# Substitutions in a minibinder against a Pseudomonadota conserved domain protein

The target is a conserved domain protein from Pseudomonadota, or possibly one domain of it.

Target sequence: MNGKQKEFLAKSGINLTDGLIYFSENERLYEKYLFRFLEEPTFPELFKAIEEDRREDARRAAHSLKGITATLGFTSLNTPVKAQEFDFKNGRWEEGNQYTDELKKEYARIISVLRAAKALEN

Starting binder: MSLDEVFKELKKLAQEDKDNDISSPDSPAHQFARKLLKNAKTEKDRKKAEKAFDLYFKLLRSND

Computed backbone of the complex, before any changes:
Amino acid sequence: MNGKQKEFLAKSGINLTDGLIYFSENERLYEKYLFRFLEEPTFPELFKAIEEDRREDARRAAHSLKGITATLGFTSLNTPVKAQEFDFKNGRWEEGNQYTDELKKEYARIISVLRAAKALEN
Amino acid sequence: MSLDEVFKELKKLAQEDKDNDISSPDSPAHQFARKLLKNAKTEKDRKKAEKAFDLYFKLLRSND
């Protein structure tokens, strides 16, 4: 990952410091999983489960995404998905669903950020 | 530690994380994978640690 990509990602709200910590400062491996997120199915699965009122599937997906987004440094996704998972696991379906539009917006934004950062590869 | 032993330990830790409602980055399973990467001294060790991270991310998605 070059300096322009790092600057763009950081300015876009991705916590590169935490991401590198969780990959033991192995930048090559962090970059691999950072960009593999473009193919991560679990947010689409979360949104589908919510749409279909599959409440336990949604809770499990949110729990997985809490871990994934924290590890990769996606703070803007981690904060609302953690709150959503907490509500879902405590039986507060409607409250947890208040985060869904924010999550859809931030997921689309993060995907666009990652695509733009990949295009900065020299 | 052999790759088979790494996978067995990681699966065990990931199941324990699930049983305790823990998800990364504070999890013992994640810490195990990080230690493999941190302690890697050869390219063979690094590739083993990378395979451990591949499995770890798959296990994050696993729901039983």
């Amino acid at each position: 990952m070059n300096g322009k990509q790092k600057e763009f990602l950081a300015k876009s709200g991705i916590n590169l410091t935490d991401g590198l910590i969780y990959f033991s400062e192995n930048e090559r491996l962090y970059e691999k999983y950072l960009f593999r997120f473009l193919e991560e199915p679990t947010f689409p699965e979360l949104f589908k489960a919510i749409e279909e009122d599959r409440r336990e599937d949604a809770r499990r997906a949110a729990h997985s995404l809490k871990g994934i987004t924290a590890t990769l440094g996606f703070t803007s996704l981690n904060t609302p998905v953690k709150a959503q998972e907490f509500d879902f696991k405590n039986g507060r379906w409607e409250e947890g669903n208040q985060y869904t539009d924010e999550l859809k917006k931030e997921y689309a934004r993060i995907i666009s950020v990652l695509r733009a950062a990949k295009a900065l590869e020299n | 530690m052999s790759l088979d032993e790494v996978f067995k330990e990681l699966k065990k830790l990931a199941q324990e994380d699930k049983d305790n409602d823990i998800s990364s980055p504070d999890s013992p399973a994640h810490q195990f994978a990080r230690k493999l990467l941190k302690n890697a001294k050869t390219e063979k060790d690094r590739k083993k640690a990378e395979k451990a991270f591949d499995l770890y991310f798959k296990l994050l998605r696993s729901n039983d």

Every structure and binding outcome here is predicted rather than measured.

## Glu50Val/Phe53Met/Asp54Met

Q: In the binder's third helix, Glu50 touches target Leu29, Phe53 rests against target Phe23, Leu29 and Tyr33, and Asp54 pairs with target Lys32 and Arg36 while hydrogen-bonding to Tyr33. What do valine and two methionines do?

A: They are predicted to diminish binding greatly, so the starting design remains the incumbent, our best so far. No reliable pose emerges; losing the salt bridges may contribute.

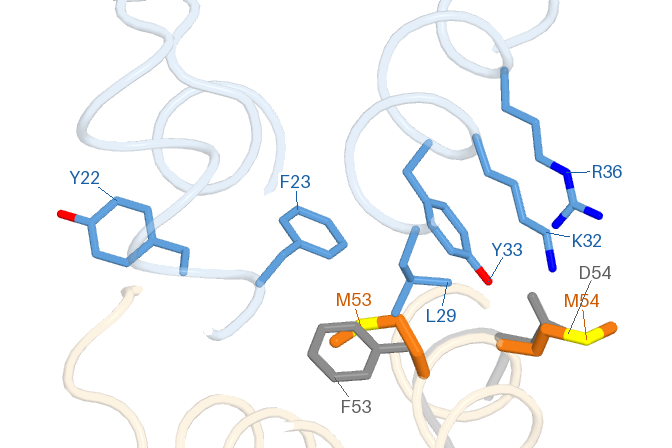
Asp54Met and Phe53Met overlaid on the earlier pose, with old side chains gray, new ones orange, and target residues including Phe23, Lys32, Tyr33 and Arg36 blue. Each close-up shows one of several predicted models, with close polar atoms joined by dashes; the discussion ignores those that don't recur across predictions.

## Leu60Phe

Q: Further along that helix, binder Leu60 touches target Ile68, and its backbone hydrogen-bonds to target Ser64. How does phenylalanine compare?

A: Predicted affinity decreases sharply. Both contacts survive and target Gly67 joins them, so contacts alone do not explain this. Perhaps the rigid ring fits poorly against the target helix.

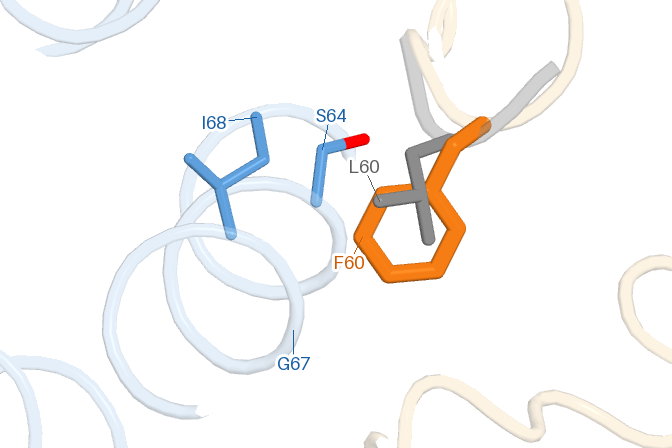
Leu60Phe beside target Ser64, Gly67 and Ile68.

## Ser24Thr/Arg34Trp/Phe53Val

Q: Binder loop residue Ser24 contacts target Gly67 and Thr71. Arg34, in the second helix, engages target Ile21, Tyr22 and Ser24, while Phe53 covers target Phe23, Leu29 and Tyr33. What if all three change?

A: The candidate ranks far worse. Thr24 moves to target Tyr22, Trp34 reaches target Tyr22, Phe23 and Thr71, and Val53 loses target Phe23. Rearranged hydrogen bonds and thinner hydrophobic cover may both hurt.

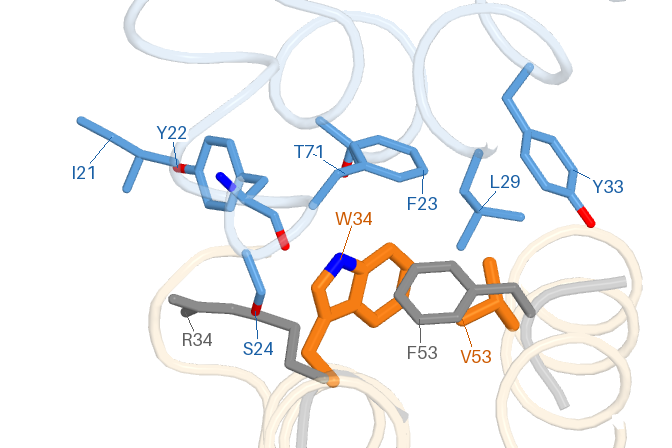
Arg34Trp and Phe53Val among target residues including Ile21, Tyr22, Phe23 and Tyr33.

## Ser23Thr/Arg34Tyr/Leu60Gln

Q: Binder loop residue Ser23 touches target His63, Arg34 hydrogen-bonds to target Ile21's backbone, and Leu60 meets target Ile68. Where do these substitutions lead?

A: The predicted effect is negative. Thr23 adds target Lys66 and Gly67, but Tyr34 touches only target Ser24, and polar Gln60 leaves target Ile68. The losses probably outweigh the gains.

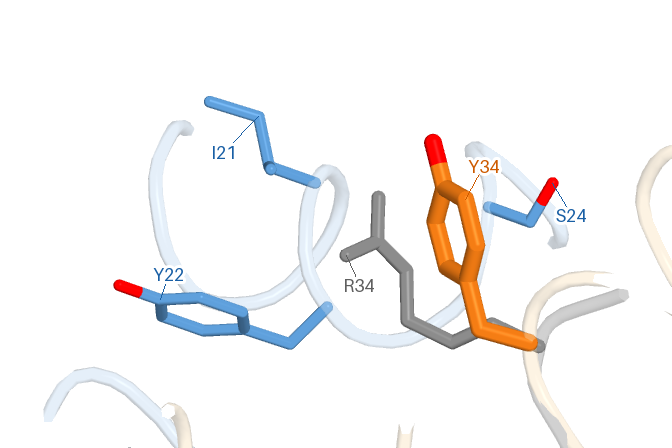
Arg34Tyr with target Ile21, Tyr22 and Ser24.

## Leu37Val

Q: From the second helix, binder Leu37 lies against target Phe23, Ser24, Asn26 and Leu29. What does shortening it do?

A: It is predicted to boost binding, and this candidate becomes the incumbent. Val37 keeps only target Ser24 and Asn26, while binder Glu50 gains a salt bridge to target Lys32. A smaller side chain may let the helices settle differently.

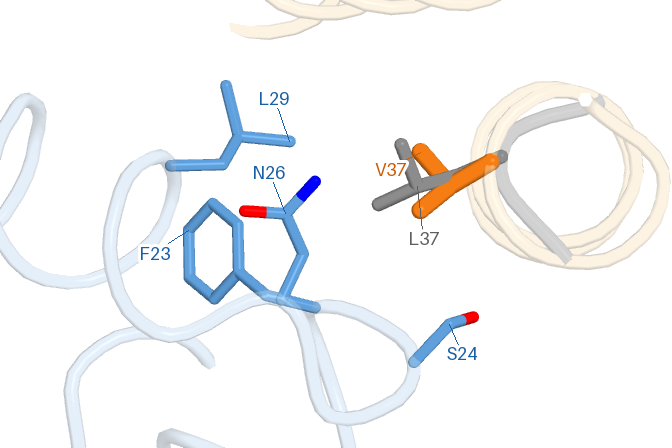
Leu37Val with target Phe23, Ser24, Asn26 and Leu29.

## Asp21Gln/Ser23Gly/Phe53Tyr

Q: Binder loop residue Asp21 pairs with target Lys89 but lies near like-charged Glu85. Binder Ser23 touches target His63, and Phe53 covers the hydrophobic patch around target Phe23. How does this combination fare?

A: It ranks worse. Tyr53 keeps the patch and hydrogen-bonds to target Tyr22's backbone, but Gln21 and Gly23 make no lasting contact. Releasing the loop is a plausible cost.

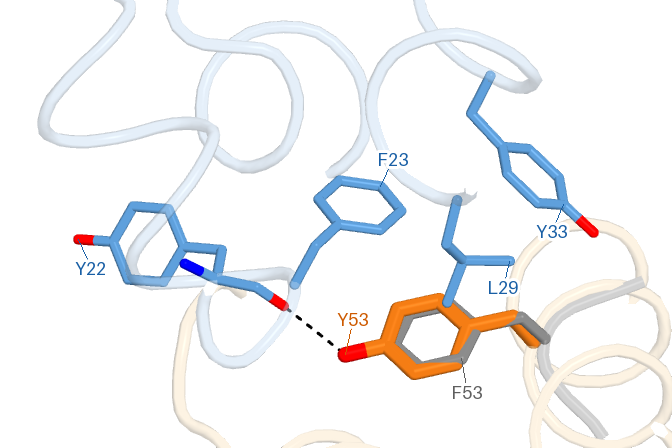
Phe53Tyr with target Tyr22, Phe23, Leu29 and Tyr33.

## Pro25Val/His30Val/Phe53Tyr

Q: Binder Pro25, in the loop, and His30, in the second helix, touch target Tyr22, with His30 bonding to its backbone. What if both become valine while Phe53, on the hydrophobic patch, becomes tyrosine?

A: Predicted affinity increases, and all three substitutions carry forward. Both valines touch target Tyr22; Val25 also hydrogen-bonds to it through its own backbone and reaches target Ile21. Tyr53 bonds to target Tyr22's backbone, possibly replacing the bond lost with histidine.

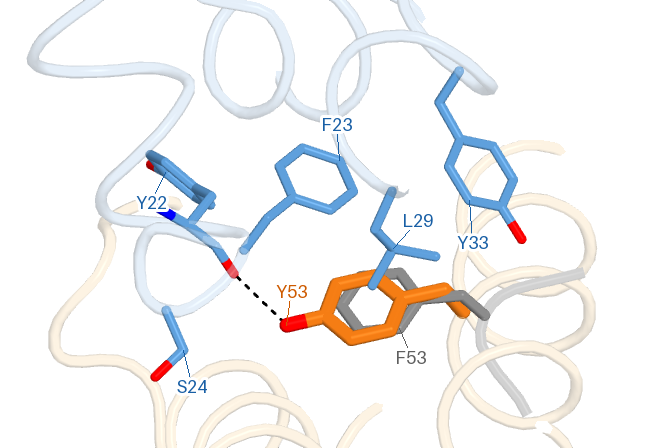
Phe53Tyr amid target Tyr22, Phe23, Ser24, Leu29 and Tyr33.

## Phe57Val/Arg61Gly/Asn63Val

Q: In the binder's third helix, Phe57 meets target Phe23, Tyr33, Thr71 and Leu72, and Arg61 pairs with target Glu40. In its tail, Asn63 contacts target Arg60 and Ser64. What follows from replacing them?

A: The predicted effect is strongly negative, with no dependable pose. Removing a well-surrounded ring and a salt bridge probably hurts, and glycine may loosen the helix.

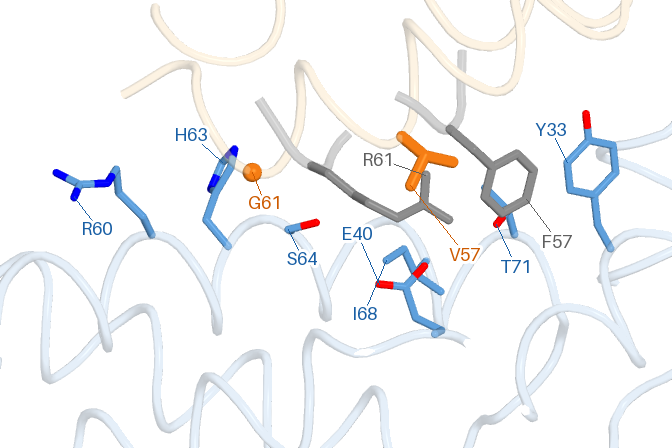
Phe57Val and Arg61Gly with target residues including Tyr33, Glu40 and Thr71.

## Tyr53Phe/Phe57Tyr/Leu60Phe

Q: Binder Tyr53 bonds to target Tyr22's backbone, Phe57 sits among target Phe23, Tyr33, Thr71 and Leu72, and Leu60 touches target Gly67 and Ile68. How does a different set of rings rank?

A: Far worse, and its placement is uncertain. Leu60Phe, already unfavorable alone, may suffice to explain this, so the other substitutions cannot be judged.

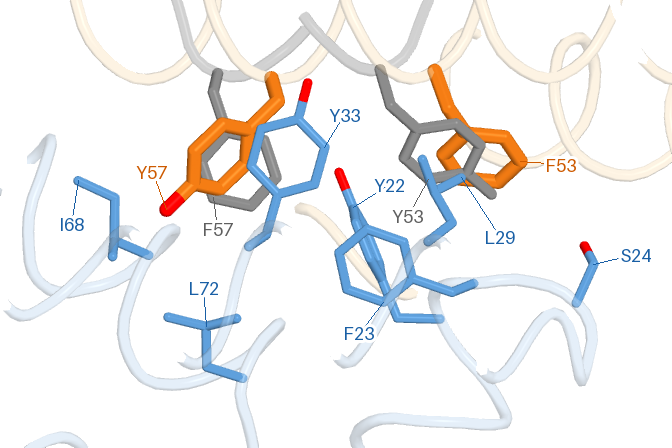
Tyr53Phe and Phe57Tyr with target residues including Tyr22, Phe23, Tyr33 and Leu72.

## Val25Leu/Val37Tyr/Asn63Tyr

Q: Binder Val25 contacts target Ile21 and Tyr22, Val37 target Ser24 and Asn26, and Asn63 target Arg60 and Ser64. What happens when each grows?

A: Predicted affinity decreases greatly. Leu25 keeps its contacts and Tyr37 hydrogen-bonds to target Asn26, but Tyr63 loses target Ser64 and binder Glu50 loses target Lys32. Bulk at position 37 may undo what valine allows.

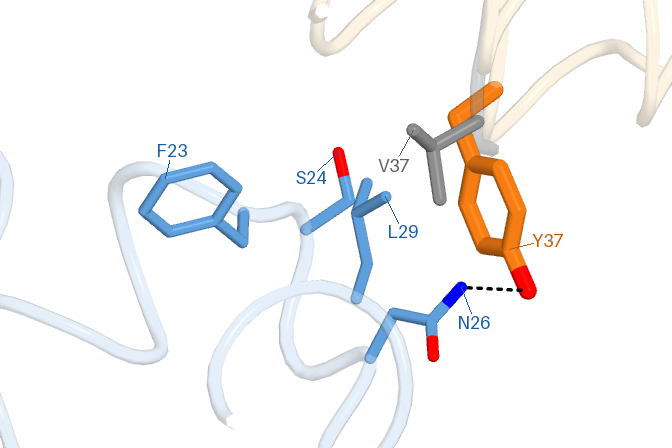
Val37Tyr with target Phe23, Ser24, Asn26 and Leu29.

## Lys35Arg

Q: Binder Lys35, in the second helix, has no persistent target partner. What does arginine do here?

A: Predicted binding is essentially unchanged, and the incumbent stays. Arginine keeps the charge and likewise finds no partner.

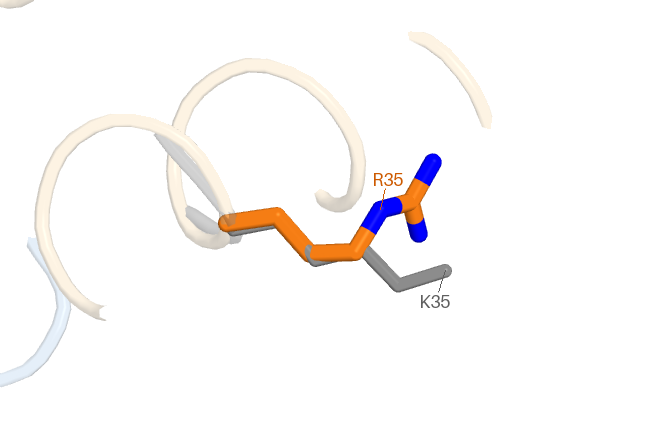
Lys35Arg, with no target residue near enough to draw.

## Ser24Asn/Asn63Met/Asp64Asn

Q: In the incumbent, Ser24 only grazes target Tyr22, Asn63 contacts target Arg60 and Ser64, and terminal Asp64 has no stable partner. What comes of changing these?

A: The predicted effect is positive, giving a new incumbent. Asn24 and Met63 make only glancing contact, but Asn64 hydrogen-bonds with target Arg59, Arg60 and Ser64 and touches His63. Anchoring the tail likely helps, though no candidate isolates it.

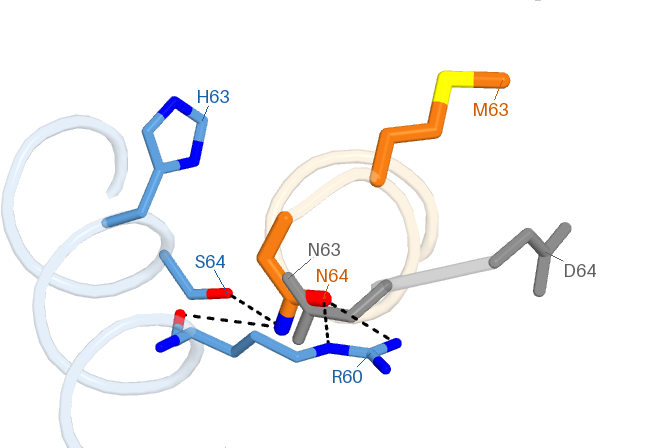
Asp64Asn and Asn63Met by target Arg60, His63 and Ser64, with the old binder overlaid on the new pose.

## Asp21Ser/Val37Leu/Leu60Tyr

Q: Binder Asp21 now pairs with target Lys66 and Lys89, Val37 touches target Ser24 and Asn26, and Leu60 meets target Gly67 and Ile68. What should we expect?

A: These substitutions are predicted to diminish binding markedly. Ser21 forfeits the salt bridges, Leu37 trades target Ser24 for Phe23, and Tyr60 shifts onto target His63 and Ser64. Lost charge pairing and another ring at position 60 are plausible causes.

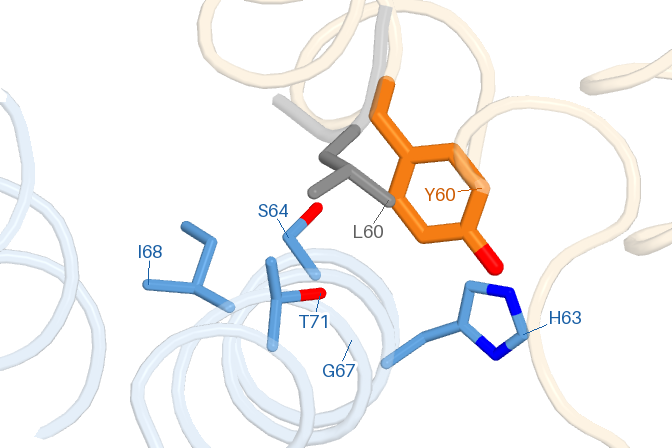
Leu60Tyr with target His63, Ser64, Gly67, Ile68 and Thr71.

## Val25Phe/Arg61Asn/Asn64Glu

Q: Binder Val25 contacts target Tyr22, Arg61 pairs with target Glu40, and Asn64 engages target Arg59, Arg60, His63 and Ser64. How do their replacements compare?

A: The candidate ranks much worse. Phe25 adds target Ile21, Asn61 hydrogen-bonds to target Glu40 and Thr42, and Glu64 pairs with target Arg60. That new salt bridge apparently cannot repay the loss of the old one and the tail's hydrogen bonds.

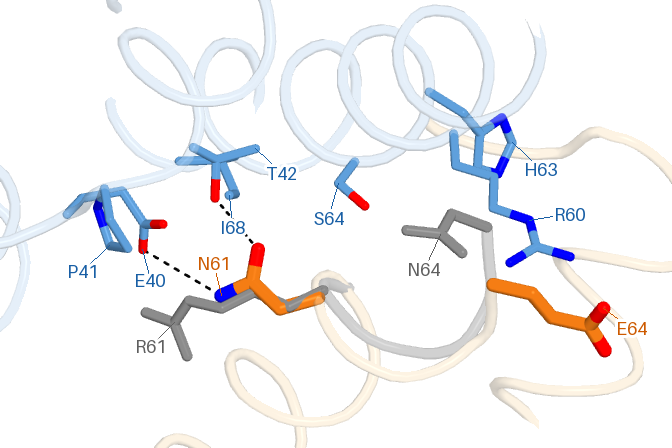
Arg61Asn and Asn64Glu with target residues including Glu40, Thr42, Arg60 and Ser64.

## Asn20Asp

Q: Binder Asn20, in the first helix, makes no lasting target contact. What does a negative charge do?

A: The predicted effect is neutral, so asparagine stays. Asp20 also lacks a partner. Shifts elsewhere may cancel: binder Tyr56 gains a hydrogen bond to target Thr71, while binder Asp21 loses target Lys89.

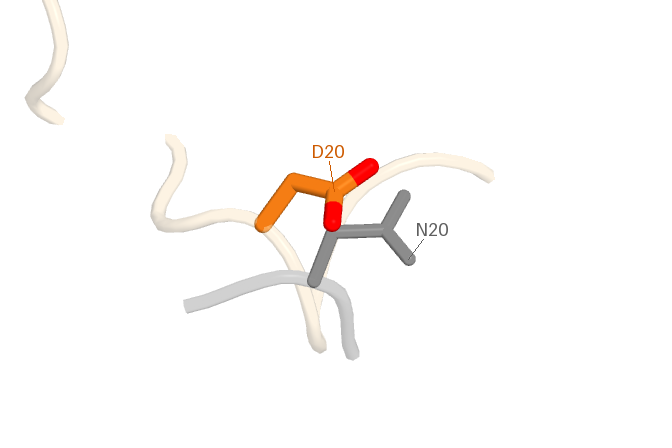
Asn20Asp, with no target residue close enough to show.

## Arg34Ser/Val37Tyr/Arg61Tyr

Q: Binder Arg34 engages target Ile21, Tyr22 and Ser24, Val37 touches target Ser24 and Asn26, and Arg61 pairs with target Glu40. What if each carries a hydroxyl instead?

A: Predicted affinity decreases steeply. Ser34 and Tyr37 hydrogen-bond to target Ser24 and Asn26 respectively, and Tyr61 leans on target Glu40 and Ile68. The salt bridges to target Glu40 and Lys32 disappear, as does Arg34's packing, probably at greater cost.

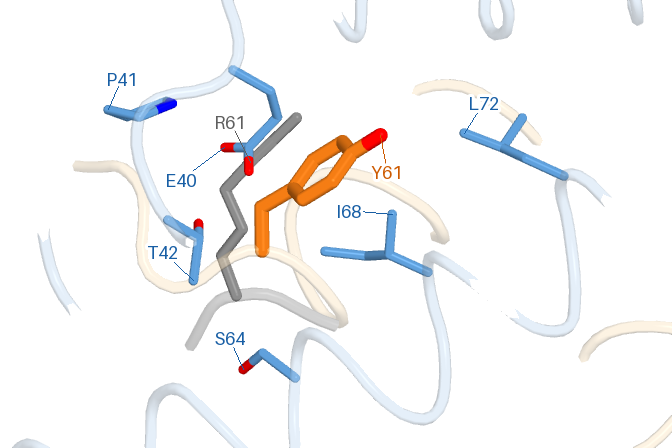
Arg61Tyr with target residues including Glu40, Ser64 and Ile68.

## Lys44Glu

Q: Binder Lys44, in the third helix, has no regular target contact. What does reversing its charge do?

A: The candidate ranks about level, and the incumbent stays. Glu44 finds no partner either, which probably explains the indifference.

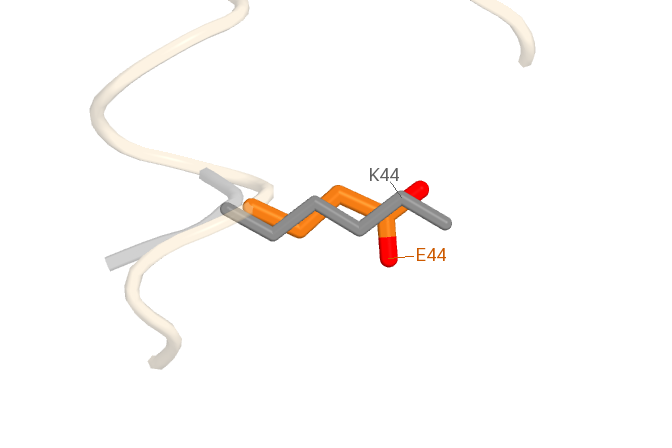
Lys44Glu, with no target residue within drawing range.

## What the predictions favor

The best design carries Ser24Asn/Pro25Val/His30Val/Leu37Val/Phe53Tyr/Asn63Met/Asp64Asn. It ranks far better than the start, and its interface is confidently predicted.

Final binder: MSLDEVFKELKKLAQEDKDNDISNVDSPAVQFARKLVKNAKTEKDRKKAEKAYDLYFKLLRSMN

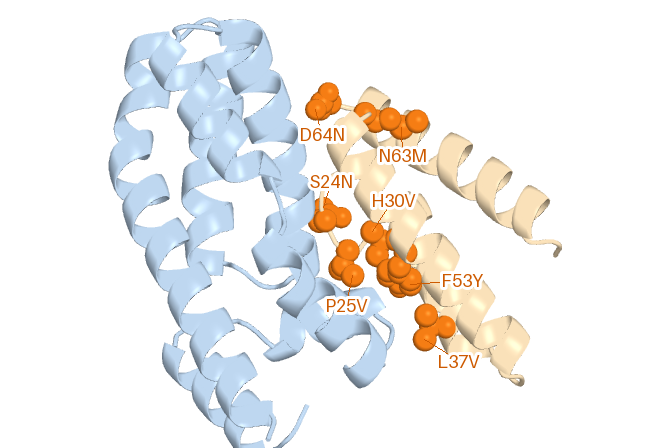
The final complex, with the target pale blue, the binder pale orange and side chains that differ from the start as orange spheres.

The predictions favor a hydrophobic center: binder Tyr53 and Phe57 against target Phe23 and Tyr33, and aliphatic Leu60 against target Gly67 and Ile68. Beside it, they favor compact valines at binder positions 25, 30 and 37, with Arg34 reaching target Ile21's backbone.

Around that center, the favored design matches charges: binder Asp21 with target Lys66 and Lys89, Glu50 with target Lys32, Asp54 with target Lys32 and Arg36, and Arg61 with target Glu40. A neutral amide, Asn64, hydrogen-bonds the tail to the target.

The predictions disfavor rings or glutamine at binder position 60, bulk at 37, shrinking 53 or 57, and replacing Arg34 or the charge pairs. Among interface substitutions, only Leu37Val and Leu60Phe are tested alone, so the other preferences remain inferences from combinations.